# A nanobody on the edge of a UPF0033 domain

Picture a surface where a beta strand, carrying acidic side chains, runs beside a helix carrying basic ones, with hydrophobic residues between and around them. This is the patch our nanobody covers on a UPF0033 domain-containing protein from Betaproteobacteria. Every structure here is a prediction, and every verdict on binding is computed from the modelled interface rather than measured.

The target: MSEPHSDETLDVIGLNCPMPILRAKKALAAMEAGKILKVLATDKNAPDDFAAFCRQTGHQLLQVHNGEDGVMQMWVKHR

The starting nanobody: QVQLQESGGGLVQAGGSLRLSCAASERLDSNYSVGWFRQAPGREREFLAQISWGTGYRYYAESVKDRTTISRDNAKNTVYLEMNNLNADDTGIYFCAAILYGFIGKASRFAYWGQGTQVTVSS

Computed backbone of the complex, before any changes:
């Protein structure tokens, strides 16, 4: 019911493929294993791109929430 | 290198308001965000608010969001913090800070810091 906990928040609003993934990869590399990154994005491809990115890297896409203002929220747990 | 200068601090009565300014030494590009933090004596810096320069999207700490406004003036290269209904717990040094690339609300991630301006709330 409630949104997941997050340890860090990353703003990639206004960026388009591949930039949201590249910025998230860099952010996750600066975080410890098990920490959760909340990503704010507007690229419509971002949920699919992040799902694929998590499958490839072993990170875990915990939740996607589509906001009314066009801002998507994604929670990614660092492997 | 971006230099930041806060102004607008001073003595304020409880229940009053503050309005702080943060002037940047150069025009910020769209990849910057500017945030406000404060530090009470003996405590760690506390996040208050952040605004994305490119989009104007605003972020607030939950503890202050109901009485705090961050805004910007692109022409003056300046960010403002307004906070209402002040109490003694709001006393401290208020810092503006800038970050390039997207992290929100964590002081350890911010690269550029102003010198700080003292705000003291009296009862």
């Amino acid at each position: 019911m409630s949104e997941p906990h997050s340890d860090e928040t990353l703003d990639v609003i206004g960026l388009n493929c591949p930039m949201p993934i590249l910025r998230a990869k860099k952010a996750l590399a600066a975080m410890e294993a098990g920490k959760i990154l909340k990503v704010l994005a507007t690229d419509k491809n971002a949920p699919d791109d992040f799902a694929a990115f998590c499958r490839q890297t072993g990170h875990q896409l915990l939740q996607v929430h589509n906001g009314e203002d066009g801002v998507m929220q994604m929670w990614v747990k660092h492997r | 290198q971006v230099q930041l200068q806060e102004s607008g601090g001073g003595l304020v009565q409880a229940g009053g308001s503050l309005r702080l300014s943060c002037a940047a030494s150069e025009r910020l590009d769209s990849n910057y965000s500017v945030g406000w933090f404060r530090q009470a004596p003996g405590r760690e810096r506390e996040f208050l608010a952040q605004i994305s320069w490119g989009t104007g999207y605003r972020y607030y700490a939950e503890s202050v969001k109901d009485r705090t406004t961050i805004s910007r003036d692109n022409a003056k290269n300046t960010v403002y913090l307004e906070m209402n209904n002040l109490n003694a717990d709001d006393t401290g040094i208020y810092f503006c800070a800038a970050i390039l690339y997207g992290f929100i609300g964590k002081a350890s991630r911010f690269a550029y810091w102003g010198q700080g301006t003292q705000v003291t709330v009296s009862s």

Numbering runs sequentially along each chain, with no antibody scheme. Mutations are always in the binder, and each trial builds on the best design so far, the incumbent.

## Trial 1

We begin with N31Y, F103H, I104Y and R109N. Asn31 in CDR1 grazes target Arg23. In CDR3, Phe103 rests on target Glu8 and Ala27, Ile104 pairs its backbone with target Thr9, and Arg109 forms a salt bridge with Glu8.

The variant ranks far worse, and no reliable complex emerges. We cannot tell which mutation is responsible.

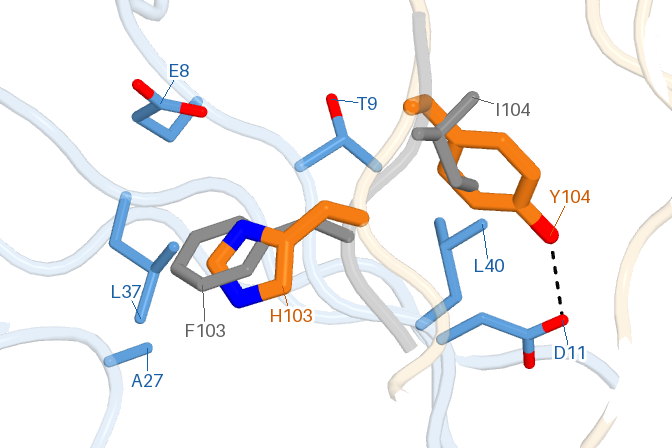
I104Y and F103H near target Glu8, Thr9, Asp11 and Ala27, with old side chains gray, new ones orange and target residues blue. The close-ups each come from a single predicted structure, whose polar contacts are dashed; the text follows the consensus of the predictions, so the two can differ.

## Trial 2

Next come Y101D, G102A, F103Y and I104Y. Tyr101 leans on target Arg23, Gly102 shares a backbone hydrogen bond with target Asp11, and the other two lie along the same strand.

This also ranks far worse. The nanobody cannot be placed with confidence, leaving no contacts to interpret.

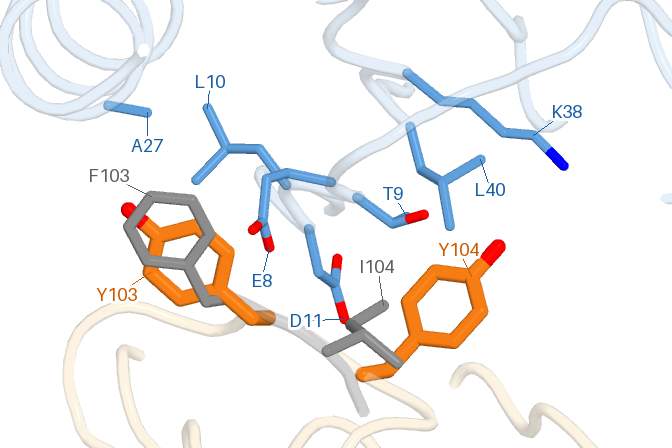
F103Y and I104Y beside target Glu8, Thr9, Leu10, Asp11 and Ala27.

## Trial 3

Now take S52Y with Y101T. Ser52 in CDR2 just reaches target Asp11, while Tyr101 lies against target Arg23.

The pair ranks far worse, and its docking is uncertain. Crowding at 52 or lost contact at 101 might contribute.

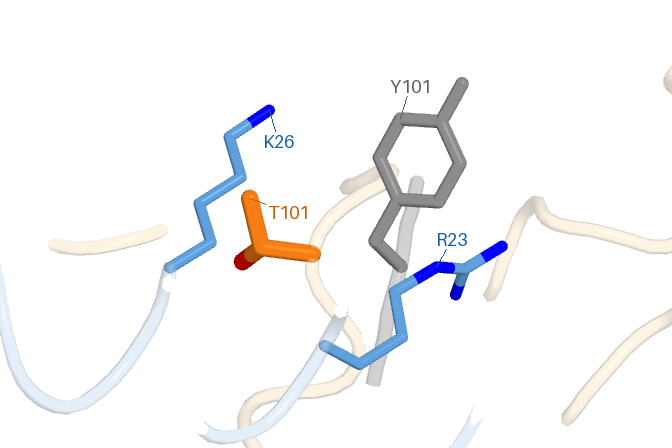
Y101T with target Arg23 and Lys26.

## Trial 4

We combine Y57R, Y101D, F103Y and I104V. On the target, Tyr57 touches Ile13, Tyr101 touches Arg23, Phe103 meets Glu8 and Ala27, and Ile104 covers Thr9 and Asp11.

This design ranks better and becomes the incumbent. Arg57 keeps Ile13 and adds a salt bridge to target Asp69, while Asp101 bridges to target Arg23 and Lys26. Tyr103 settles against target Leu10 and Ala27, and Val104 preserves the backbone bond to Thr9. Binder Lys106 also gains a salt bridge to target Glu8.

Matching charges plausibly help, though no single mutation can claim the gain. Notice that Y101D and F103Y were also in trial 2, in different company.

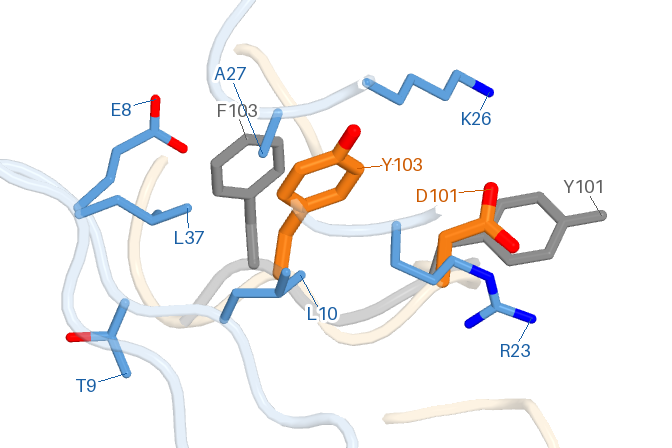
F103Y and Y101D with target Leu10, Arg23, Lys26 and Ala27.

## Trial 5

Consider S33G in CDR1 and R58P in CDR2. Neither original residue makes lasting contact with the target.

The result ranks better, so both carry forward. The new residues also lack steady contacts, but binder Asn31 gains a hydrogen bond to target Arg23, while Arg109 loses one to the backbone of target Ala27. Glycine frees a backbone and proline restricts it, so the loops may sit differently.

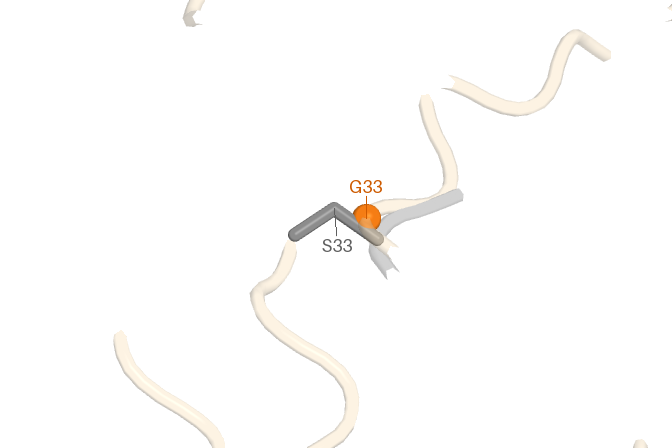
S33G, with no target residue near enough to draw.

## Trial 6

Here we have N31R and D101T. Both original residues hydrogen-bond to target Arg23, Asp101 through its backbone. Asp101 also presses against that arginine and pairs with target Lys26.

Against the incumbent, this ranks far worse. Arg31 finds no steady partner, and Thr101 retains only the backbone bond. Adding positive charge and removing negative charge beside a basic helix may be the problem.

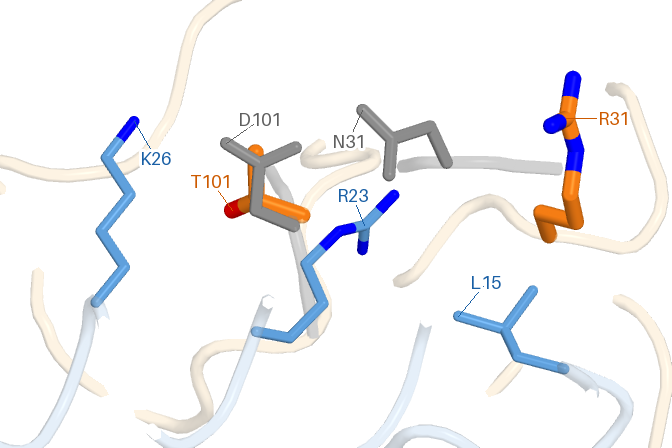
D101T and N31R with target Leu15, Arg23 and Lys26.

## Trial 7

S52N and D101N introduce amides where Ser52 brushes target Asp11 and Asp101 engages target Arg23 and Lys26.

The combination ranks far worse. Asn52 gains a hydrogen bond to Asp11, but Asn101 loses the salt bridge and packing, and contacts with target Ile13 and Leu10 disappear elsewhere. The new bond apparently cannot offset this wider loosening.

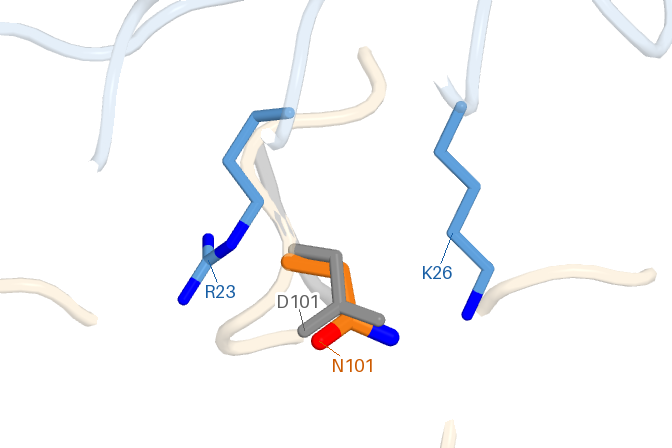
D101N beside target Arg23 and Lys26.

## Trial 8

What about R57L and Y103L? Arg57 contacts target Ile13 and Asp69, and Tyr103 spans target Leu10 and Ala27.

The leucines rank worse. Leu57 has no salt bridge and only skims target Ile13 and Leu40, while Leu103 keeps Leu10 alone. Binder Arg109 also loses its bridge to target Glu8. Hydrophobicity seems a poor substitute for the original charge and reach.

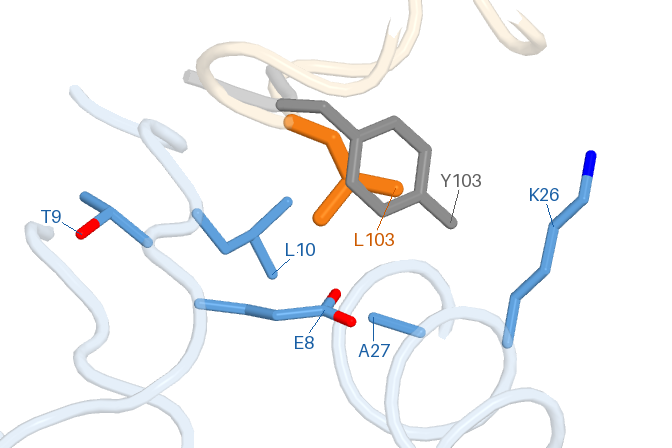
Y103L with target Glu8, Leu10 and Ala27.

## Trial 9

I99T changes a single CDR3 residue, one with no persistent target contact.

It ranks better and joins the incumbent. Thr99 has no steady partner on the target either, but binder Arg109 recovers its hydrogen bond to the backbone of target Ala27. This time the credit belongs to one mutation, which perhaps acts by adjusting the loop's shape.

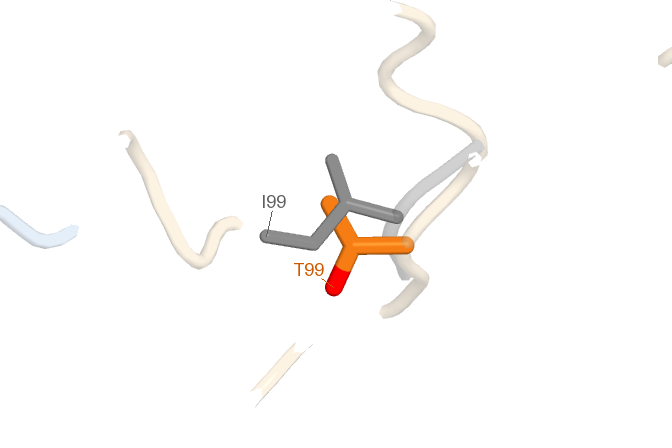
I99T, with no target residue within drawing range.

## Trial 10

We turn to S52E and Y59N. Ser52 sits at the fringe of target Asp11. Tyr59 hydrogen-bonds to that aspartate and lies against both it and target Leu40.

This variant ranks far worse. Glu52 brings a negative charge close to Asp11, and Asn59 keeps the hydrogen bond without the ring's packing. Repulsion and lost surface contact are both likely costs.

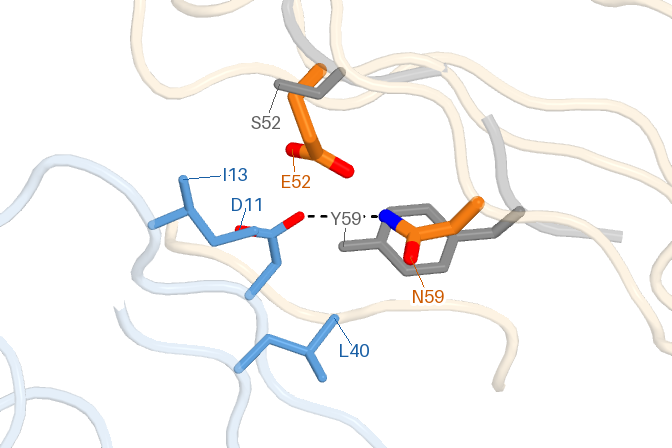
Y59N and S52E with target Asp11, Ile13 and Leu40.

## Trial 11

The mutations are P58T, D101N, A107E and A111D. Of the original residues, only Asp101 steadily contacts the target, bridging to Arg23 and Lys26.

The ranking is essentially unchanged, and the incumbent stays. Asn101 rests on Arg23 without salt bridges, and the others make no lasting contact. So a charge at 101 is not indispensable. The added acids might compensate from a distance, but the contacts do not show this.

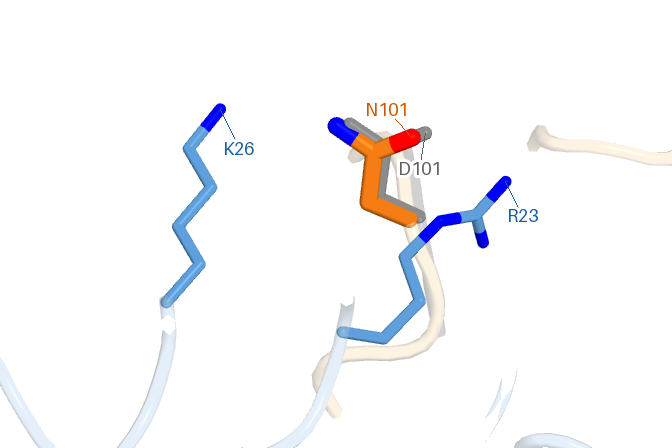
D101N and the nearby target residues Arg23 and Lys26.

## Trial 12

S52F and Y59F replace the serine that grazes target Asp11 and the tyrosine that hydrogen-bonds to it.

Together they rank worse. Both rings contact Asp11, and Phe59 still covers target Leu40, but the hydrogen bond is gone. Surrounding a carboxylate with nonpolar rings while removing its partner is probably unfavorable.

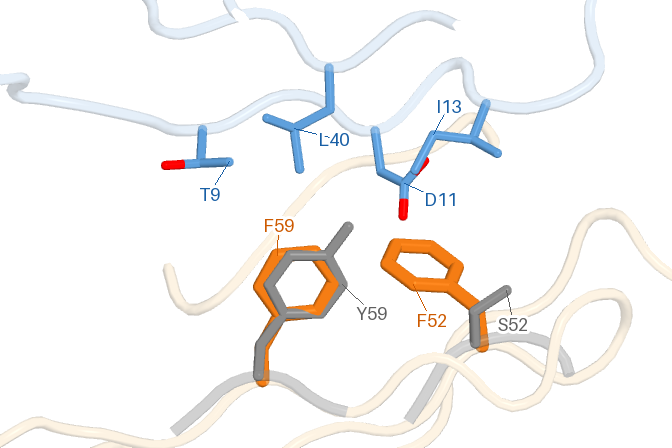
Y59F and S52F with target Thr9, Asp11, Ile13 and Leu40.

## Trial 13

Now for G102A and K106R. Gly102 bonds backbone to backbone with target Asp11, and Lys106 forms a salt bridge with target Glu8.

The design ranks far worse. Both interactions survive, yet neighboring Asp101 loses its hold on target Arg23 and Lys26. The added methyl may displace the loop, although it is not tested alone, and trial 11 suggests that lost salt bridges are not the whole explanation.

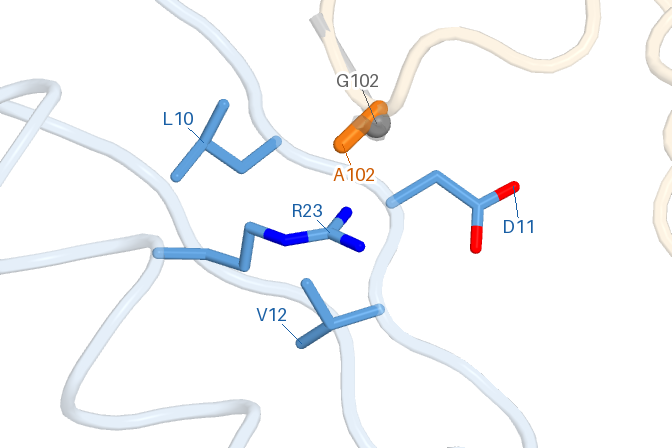
G102A among target Leu10, Asp11, Val12 and Arg23.

## Trial 14

We try Y59W, D101N, Y103I and K106R. On the target, Tyr59 engages Asp11 and Leu40, Asp101 the basic pair, Tyr103 Leu10 and Ala27, and Lys106 Glu8.

This set ranks worse. Trp59 adds contact with target Thr9 but lacks the hydrogen bond, Asn101 hardly reaches the target, and Ile103 gives up Ala27. Arg106 keeps its salt bridge. Several modest losses may be adding up.

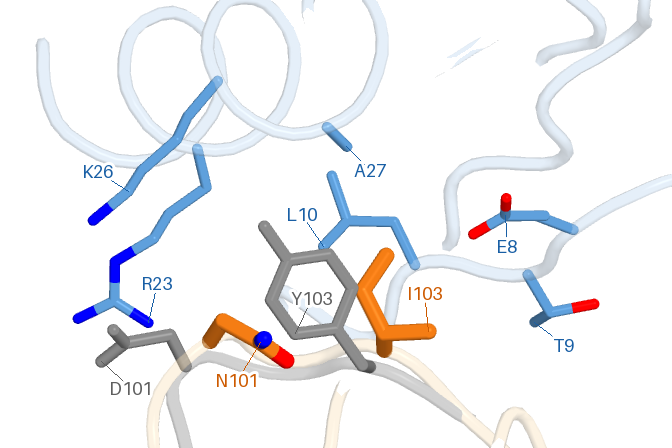
Y103I and D101N with target Leu10, Arg23, Lys26 and Ala27.

## Trial 15

Take T55I, D101K, V104W and R109S. Thr55 skims target Ile13, Asp101 pairs with target Arg23 and Lys26, Val104 lies on target Thr9, and Arg109 links target Glu8 and Ala27.

The variant ranks far worse, with no trustworthy placement. A lysine facing basic residues, a bulky tryptophan on the strand and the missing arginine are all plausible causes.

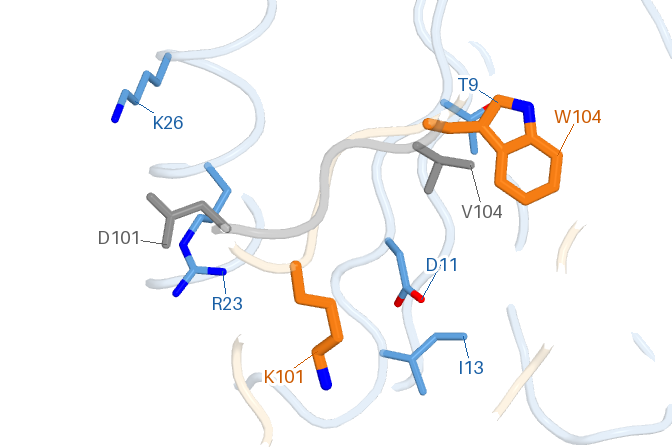
D101K and V104W laid onto the incumbent's pose, with target Thr9, Asp11, Arg23 and Lys26.

## Trial 16

T55V and R109Y alter the threonine at the edge of target Ile13 and the arginine that joins target Glu8 to the Ala27 backbone.

These rank far worse, and the predicted arrangement is unreliable. Every variant replacing Arg109 has ended this way, which suggests it is an anchor, though other mutations always came along.

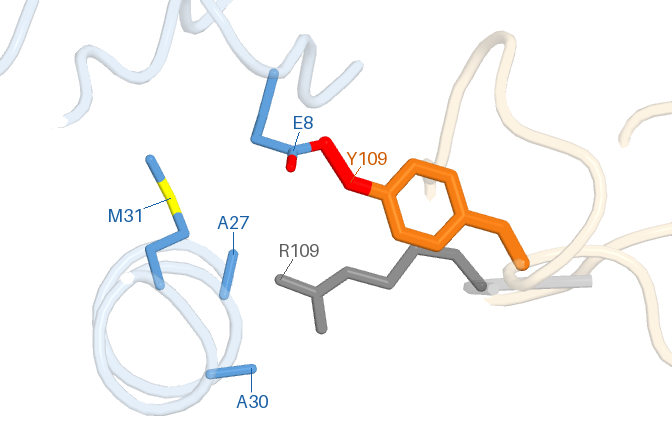
R109Y with target Glu8, Ala27, Ala30 and Met31.

## Trial 17

D101E lengthens the acid that forms salt bridges with target Arg23 and Lys26.

It ranks about level with the incumbent, which we keep. Glu101 lies against both residues but bridges only to Lys26. The extra packing may balance the lost bridge.

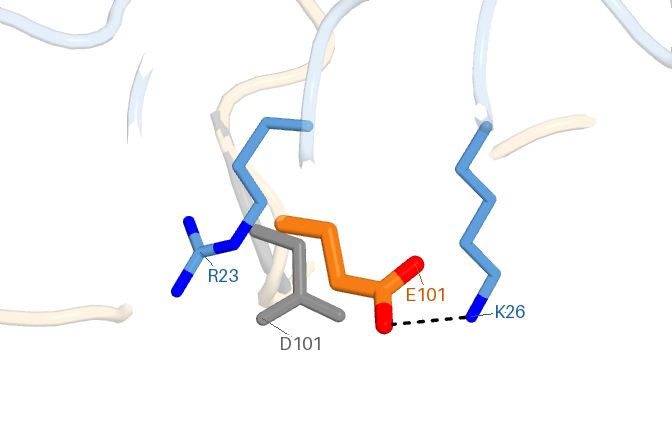
D101E with target Arg23 and Lys26.

## What the target asks of a binder

The best design comes from trial 9 and carries S33G, Y57R, R58P, I99T, Y101D, F103Y and I104V. It ranks far better than the start, and its predicted interface is confident.

Its sequence: QVQLQESGGGLVQAGGSLRLSCAASERLDSNYGVGWFRQAPGREREFLAQISWGTGRPYYAESVKDRTTISRDNAKNTVYLEMNNLNADDTGIYFCAATLDGYVGKASRFAYWGQGTQVTVSS

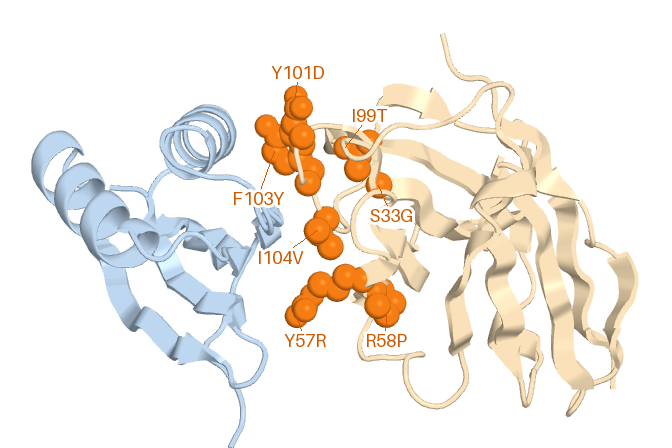
The final complex, with the target pale blue, the binder pale orange and side chains that differ from the start as orange spheres.

The predictions favor a CDR3 that pairs with the target's strand through Gly102 and a compact residue such as Val104, while Tyr103 covers target Leu10 and Ala27. Around this core they favor complementary charges: Lys106 and Arg109 for target Glu8, Arg57 for target Asp69, and either acid at 101 for target Arg23 and Lys26, although asparagine is tolerated in one combination. Tyr59 supplies both a ring and a hydrogen bond at target Asp11. Positions without direct contact matter too, as Thr99 shows.

The predictions disfavor variants that enlarge Ser52 or Gly102, put an aromatic at 104, place threonine or lysine at 101, or replace Tyr59 or Arg109. Those cautions all come from combined mutations, so each remains an inference.